# Editing a nanobody against a PIR Superfamily Protein

The target is a PIR Superfamily Protein from Caudoviricetes.

Target sequence: MKSCYSERPEMIQKLDDNSYAFNYNIEEVKKDDETYYECEQVIINESNINDDSIIRDVLLNNWDVNQQLKMVNDYFAYKLGLNKDEMCKTRYENFLDFRSKLKTSVTKSII

Starting nanobody, numbered sequentially along the chain: EVQLVESGGGVVQPGGSLRLSCVASRINFWLSGMAWYRQTPGNQRDWLATITVLGRTHYADSVKGRFTVSRDNAKNTVYLQMNSLRPEDTALYYCRDNFGDYWGQGTLVTVSS

Here is the predicted structure of the unmutated complex.
């Protein structure tokens, strides 16, 4: 979900006792005479968070469990020669690369 | 709506070079990989190259060593540098996002003397 801010937001922002905002893909936007920031935002409805819970919730915000399982199954079908569509390979590789990129970003923000 | 706009196509002699660009809008470039395909009349689109959000690349054997895919996330743009072009590289070239079924309109590359 896109969100707008007048100042650059932090990646992890406490909203109240039981929720956080995770902000990623933060971009400066200059439109007309205004400068503001847009980002993708995930609301995490948990009072206690850690790297793993943030990563899980961000991944689920983009792909539900069935979609994630399909990517894994498609990748193995490709590796076994049962499906020759290169996108079966590259979708899962990109998913894992996104997860790795996210983990690096989250670790820097918490630690 | 998602829009993918390819550019940089044209006419070039064999052995020449071209650089294609694909500007993506309303795609979360932070999370999505990009791919290049090409199509000749009467044929299906052939996969050429893929680049992930971390810059991991893969190439079809037919273009490996001659084509290079790259991305500039700040500009929401993916590039295809095409070197040592051959007449069989003549095609309509498309970019595609890795997770969706969105395609651009394509940019025409013609390799002829």

Nothing here is measured: every structure and outcome is a computed prediction.

## CDR1 and the target's aromatic patch

Step 1 makes the edit W30S in the starting nanobody, our initial template. The binder's Trp30 rests against target Tyr24, Asn25, Phe98, Lys101 and Leu102, and its backbone hydrogen-bonds to Lys101. Compared with the template, the predicted outcome is a large loss of binding. The variant cannot be placed reliably on the target, probably because serine is too small and polar to cover this patch.

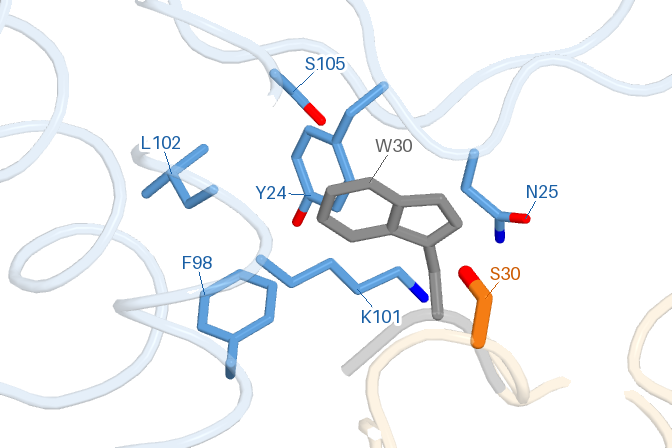
W30S overlaid on the template's pose near target Tyr24, Phe98 and Lys101, with the old side chain gray, the new one orange and target residues blue. These views use one predicted model apiece and draw its polar contacts as dashes; the text goes by what most predictions agree on, which may be fewer bonds.

Step 2 offers the same patch a different aromatic ring, W30F. Evaluated for its predicted effect on binding, the edit is strongly unfavorable. No dependable complex emerges, which suggests that aromatic character is insufficient and that the size or shape of the indole matters.

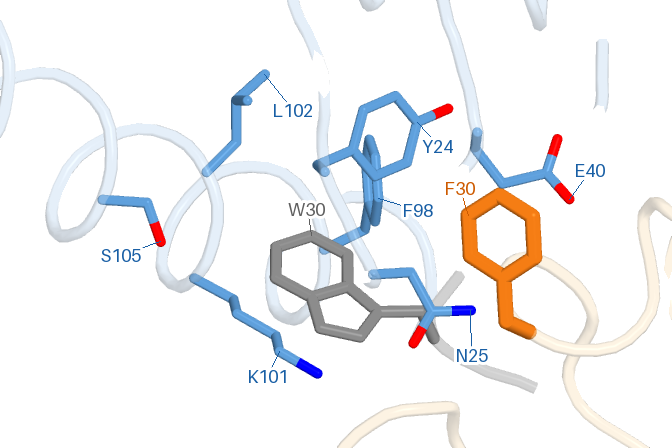
W30F beside target Tyr24, Asn25, Phe98 and Lys101.

Step 3 is W30Q/T52Y/F99D. Besides Trp30, it changes Thr52 in CDR2, which touches target Glu93 and Asn94 and hydrogen-bonds to Asp97, and Phe99 in CDR3, which lies against target Trp63, Met71, Arg91 and Asn94. All told, the variant is predicted to bind far more weakly. Its contacts are uncertain. Removing Trp30 could be enough to explain this, but the edits cannot be separated.

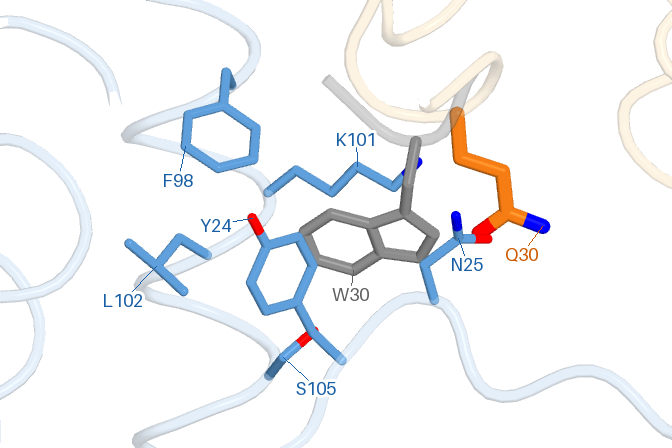
W30Q overlaid on the template's pose near target Tyr24, Phe98 and Leu102.

Step 4 moves one position along with L31D. The binder's Leu31 nestles against target Asn62, Trp63 and Phe98, while its backbone hydrogen-bonds to Asn94. The computed verdict is a large loss. There is no trustworthy pose, plausibly because a carboxylate gives up water and gains little in return beside aromatic rings.

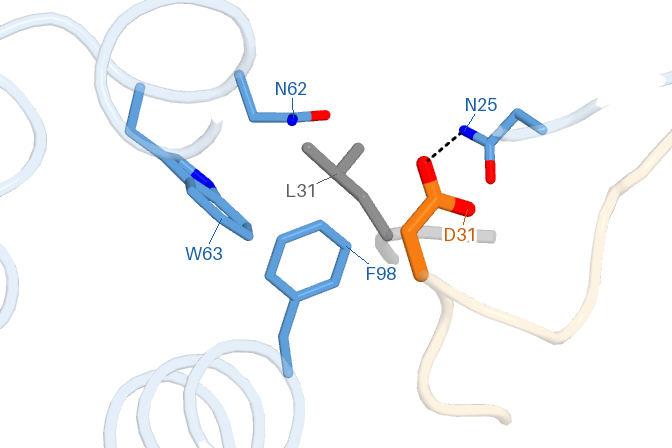
L31D beside target Asn62, Trp63 and Phe98.

Step 5, L31N/R56S/F99D, replaces the hydrophobic Leu31 and Phe99 together with the binder's Arg56, which forms a salt bridge to target Asp97. Relative to the template, the expected result is a steep drop in binding. No clear binding mode appears. Lost nonpolar surface and the missing charge pair may both contribute.

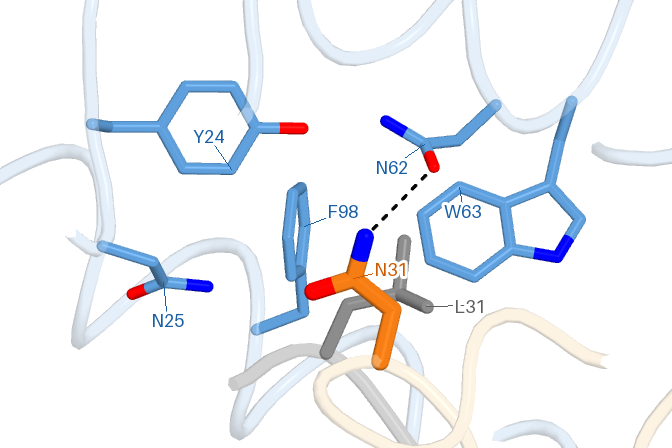
L31N near target Asn62, Trp63 and Phe98.

## CDR2 and CDR3 along the target's helix

Step 6 is L54R/H58N/N98P. The binder's Leu54 leans on target Asp97 and Lys101, and its His58 touches target Lys89 and hydrogen-bonds to Glu93. Its Asn98 hydrogen-bonds to target Thr90 and, through its own backbone, to Arg91. The call on predicted binding is strongly unfavorable, and the placement is unresolved. Proline is one suspect, since it restricts the backbone and lacks asparagine's hydrogen-bond donors. Arginine might also be repelled by target Lys101.

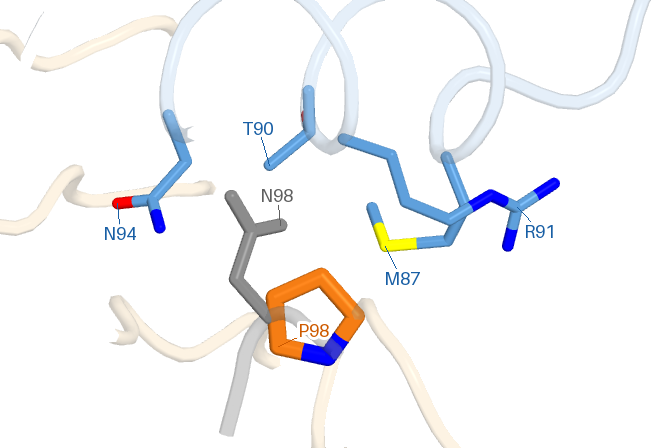
N98P beside target Met87, Thr90, Arg91 and Asn94.

Step 7, L54I/H58Y/R96S, revisits the same CDR2 positions and also replaces the binder's Arg96, which sits near the like charge of target Arg91. Overall, this variant is modelled as a much weaker binder, with no convincing fit. Any relief of repulsion seems to be outweighed, though it is unclear by which edit.

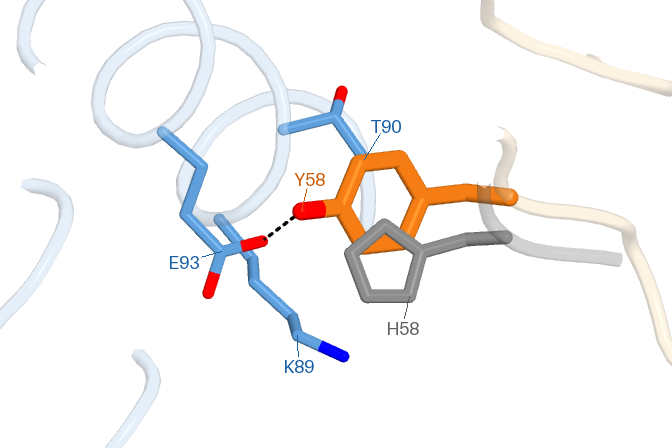
H58Y near target Lys89, Thr90 and Glu93.

Step 8, W30E/L54R/F99Y, touches all three binder loops: Trp30 on the aromatic patch, Leu54 by target Asp97 and Lys101, and Phe99 by target Trp63. The verdict is a large predicted loss. The complex is poorly defined, as with the earlier Trp30 replacements, so it teaches little about tyrosine at position 99.

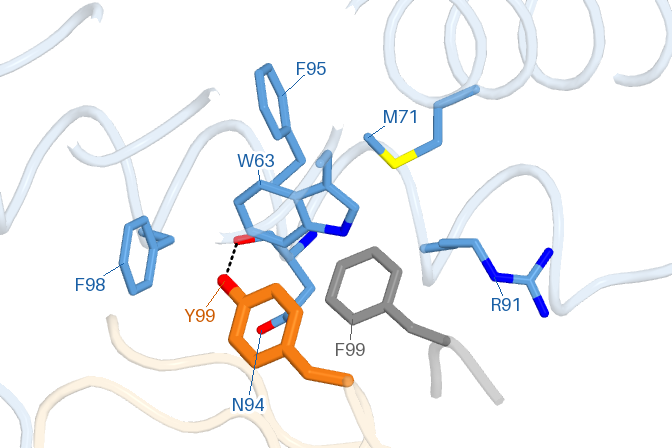
F99Y among target Trp63, Met71, Arg91 and Asn94.

Step 9, N98Q, adds one methylene to the binder side chain that contacts target Thr90 and Arg91. Against the template, the outcome is a predicted gain, and this variant becomes the new template. Gln98 keeps the hydrogen bonds to both residues and now reaches target Met87 and Asn94, although the binder's His58 slips away from target Lys89. The longer amide probably adds packing while preserving the polar contacts.

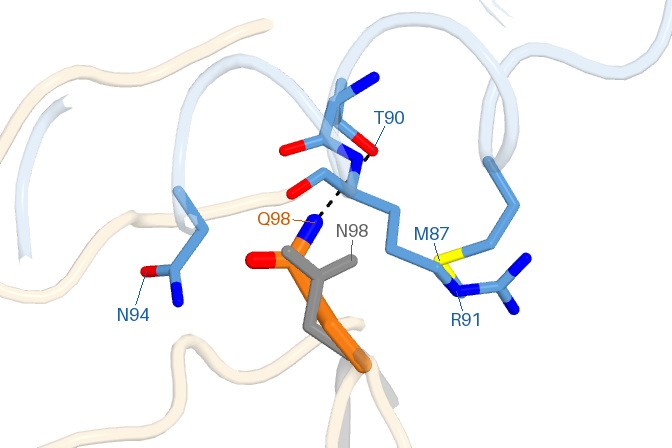
N98Q beside target Met87, Thr90, Arg91 and Asn94.

## The loops around target Asn94

Step 10 applies L31G/L54I/F99L to the Gln98 template. The binder's Leu31 and Phe99 both meet target Trp63, Phe99 also touches target Arg91 and Asn94, and Leu54 adjoins target Asp97 and Lys101. The computed effect on binding is unfavorable, so the template stays.

Gly31 keeps only the backbone hydrogen bond to target Asn94, Leu99 reaches only Trp63, and Ile54 retains its predecessor's partners. Elsewhere, the binder's Asn28 trades a hydrogen bond to target Asn25 for one to Asn62, and its Asp101 gains a salt bridge to target Arg91. Its Trp30 and Gln98 lose packing against target Ser105 and Thr90, respectively. Thinner packing is a likely cause of the loss.

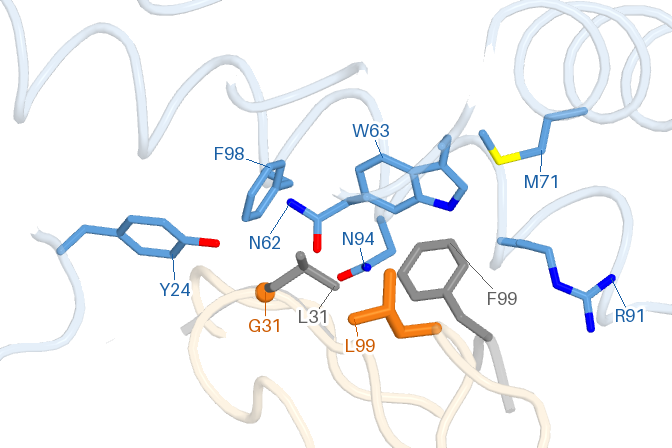
L31G and F99L near target Trp63, Arg91, Asn94 and Phe98.

Step 11 is G33L alone. The binder's Gly33 has no side chain and engages target Asn94 through a backbone hydrogen bond. All told, the variant is expected to bind far more weakly. It has no reliable pose, perhaps because leucine's bulk is hard to accommodate among this template's other side chains.

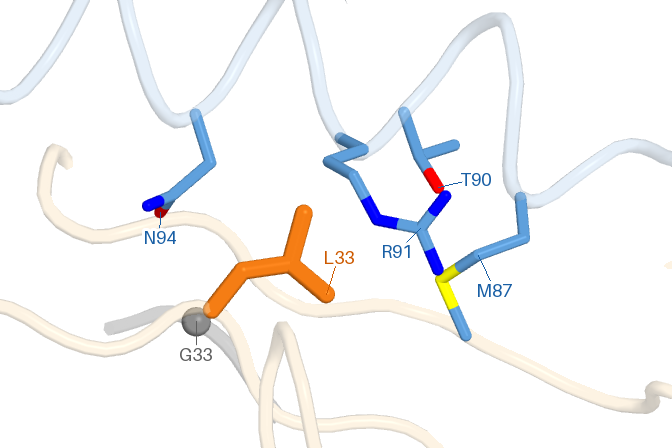
G33L overlaid on the template's pose near target Thr90, Arg91 and Asn94.

Step 12, G33L/T52N/L54R, combines that edit with changes to the binder's Thr52 and Leu54, both in contact with target Asp97. The predicted verdict is a large loss. The binding geometry stays uncertain, and these CDR2 edits evidently do not compensate for Leu33.

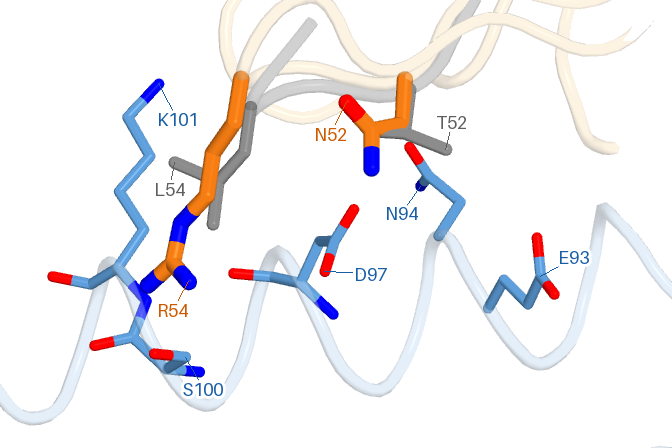
L54R and T52N overlaid on the template's pose near target Asn94, Asp97 and Lys101.

Step 13, L31S/R56V/F99W, changes the binder's Leu31 and Phe99 beside target Trp63, along with its Arg56, the charge partner of target Asp97. With the template as reference, predicted binding falls sharply. No new contacts can be assigned. Reduced packing at position 31, the missing salt bridge and crowding at position 99 are all possible causes.

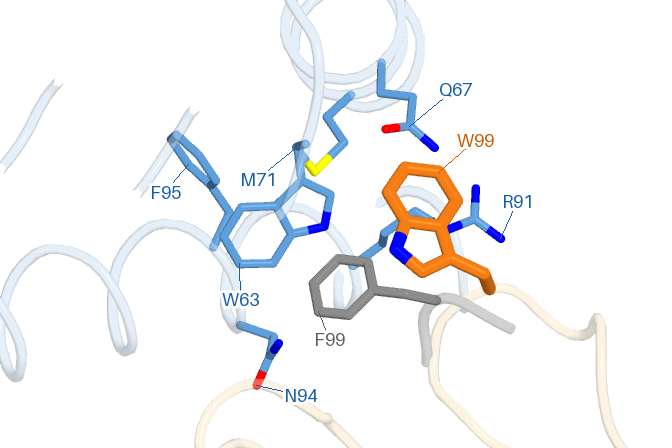
F99W among target Trp63, Met71, Arg91 and Asn94.

Step 14 is T50I/R56I/F99P. The binder's Thr50 touches target Thr90, while Arg56 and Phe99 have the partners just described. The modelled effect on binding is strongly unfavorable, with no credible arrangement on the target. Isoleucine cannot replace the salt bridge, and proline may distort CDR3, but no edit is tested alone.

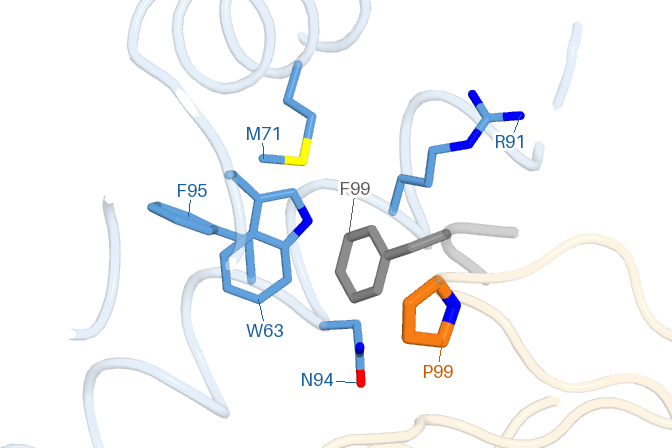
F99P near target Trp63, Arg91 and Asn94.

Step 15 is G33L/H58N/F99T. In the template, the Gly33 backbone bonds to target Asn94, His58 lies against target Thr90 and hydrogen-bonds to Glu93, and Phe99 covers target Trp63, Arg91 and Asn94. Taken together, the edits are predicted to strengthen binding, and all three enter the template.

Leu33 now fits against target Thr90, Arg91 and Asn94, while Thr99 only grazes Trp63 and Asn94. Asn58 hydrogen-bonds to target Lys89 and Glu93 and still touches Thr90. The binder's Trp47 and Thr50 gain contact with target Met87, its Arg56 meets target Glu93, and its Arg96 is no longer close to target Arg91. In exchange, hydrogen bonds disappear between the Trp30 backbone and target Lys101, and between Gln98 and the target Thr90 backbone.

Since G33L alone gives a large predicted loss, its effect depends on context. Shrinking residue 99 may free space for Leu33 near target Arg91 and Asn94, although H58N could matter too.

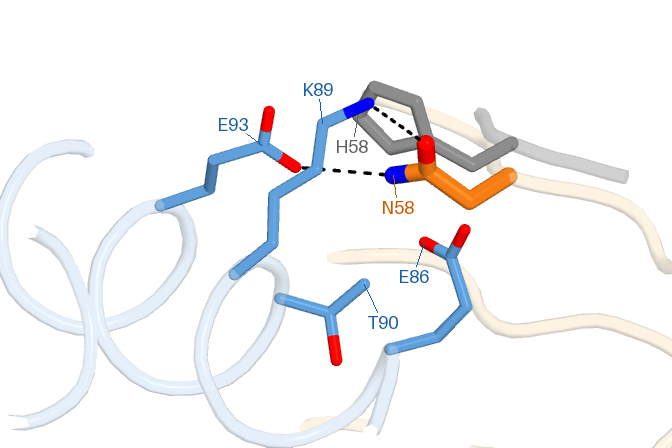
H58N beside target Lys89, Thr90 and Glu93.

Step 16 is L31I/S32A/G100S. In the current template, Leu31 touches target Asn62 and Phe98 and keeps its backbone bond to Asn94. The binder's Ser32 just brushes target Asn94, and its Gly100 has no consistent partner. The computed verdict is a gain, and the edits are kept. Ile31 preserves leucine's contacts and recovers the one with target Trp63, so its branching may suit the patch better. Ala32 and Ser100 add no contacts, but could contribute through loop shape.

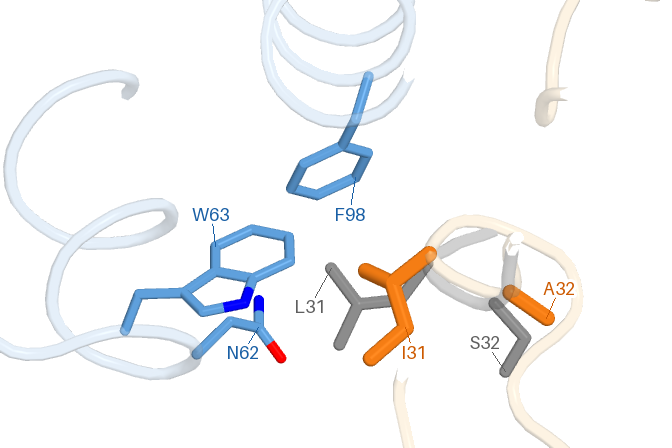
L31I and S32A near target Asn62, Trp63 and Phe98.

## The whole interface

The best design comes from step 16 and carries L31I/S32A/G33L/H58N/N98Q/F99T/G100S. It is predicted to bind far better than the starting nanobody, and its interface is modelled with confidence.

Final sequence: EVQLVESGGGVVQPGGSLRLSCVASRINFWIALMAWYRQTPGNQRDWLATITVLGRTNYADSVKGRFTVSRDNAKNTVYLQMNSLRPEDTALYYCRDQTSDYWGQGTLVTVSS

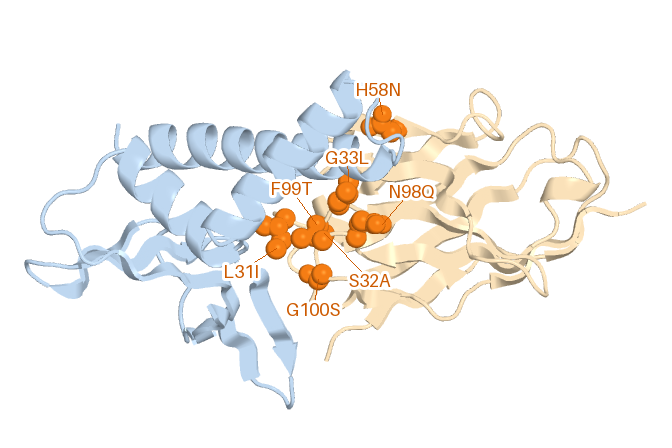
The final complex, with the target pale blue, the binder pale orange and side chains that differ from the start as orange spheres.

At the target's aromatic patch, the predictions favor tryptophan at binder position 30 and a branched hydrophobic residue at 31. Polar contacts complete this side, though no step tests them: the binder's Arg26, Asn28 and Asn76 pair with target Glu38, Tyr24 and Glu27, respectively.

Along the target's helix, the favored binder keeps Thr52, Val53, Leu54 and Arg56 around target Asp97, combining packing with a hydrogen bond and a salt bridge. Its Trp47, Thr50 and Gln98 gather at target Met87, and glutamine at 98 is the only predicted gain traced to a single edit. Leucine at binder position 33 is favored in combination with a hydrogen-bonding Asn58 and a small Thr99.

The predictions argue against replacing the binder's Trp30, putting aspartate at 31, or introducing Leu33 on its own. With less certainty, because the evidence comes from combined edits, they also discourage small or polar residues at 31, arginine at 54, removal of Arg56, and proline at 98 or 99.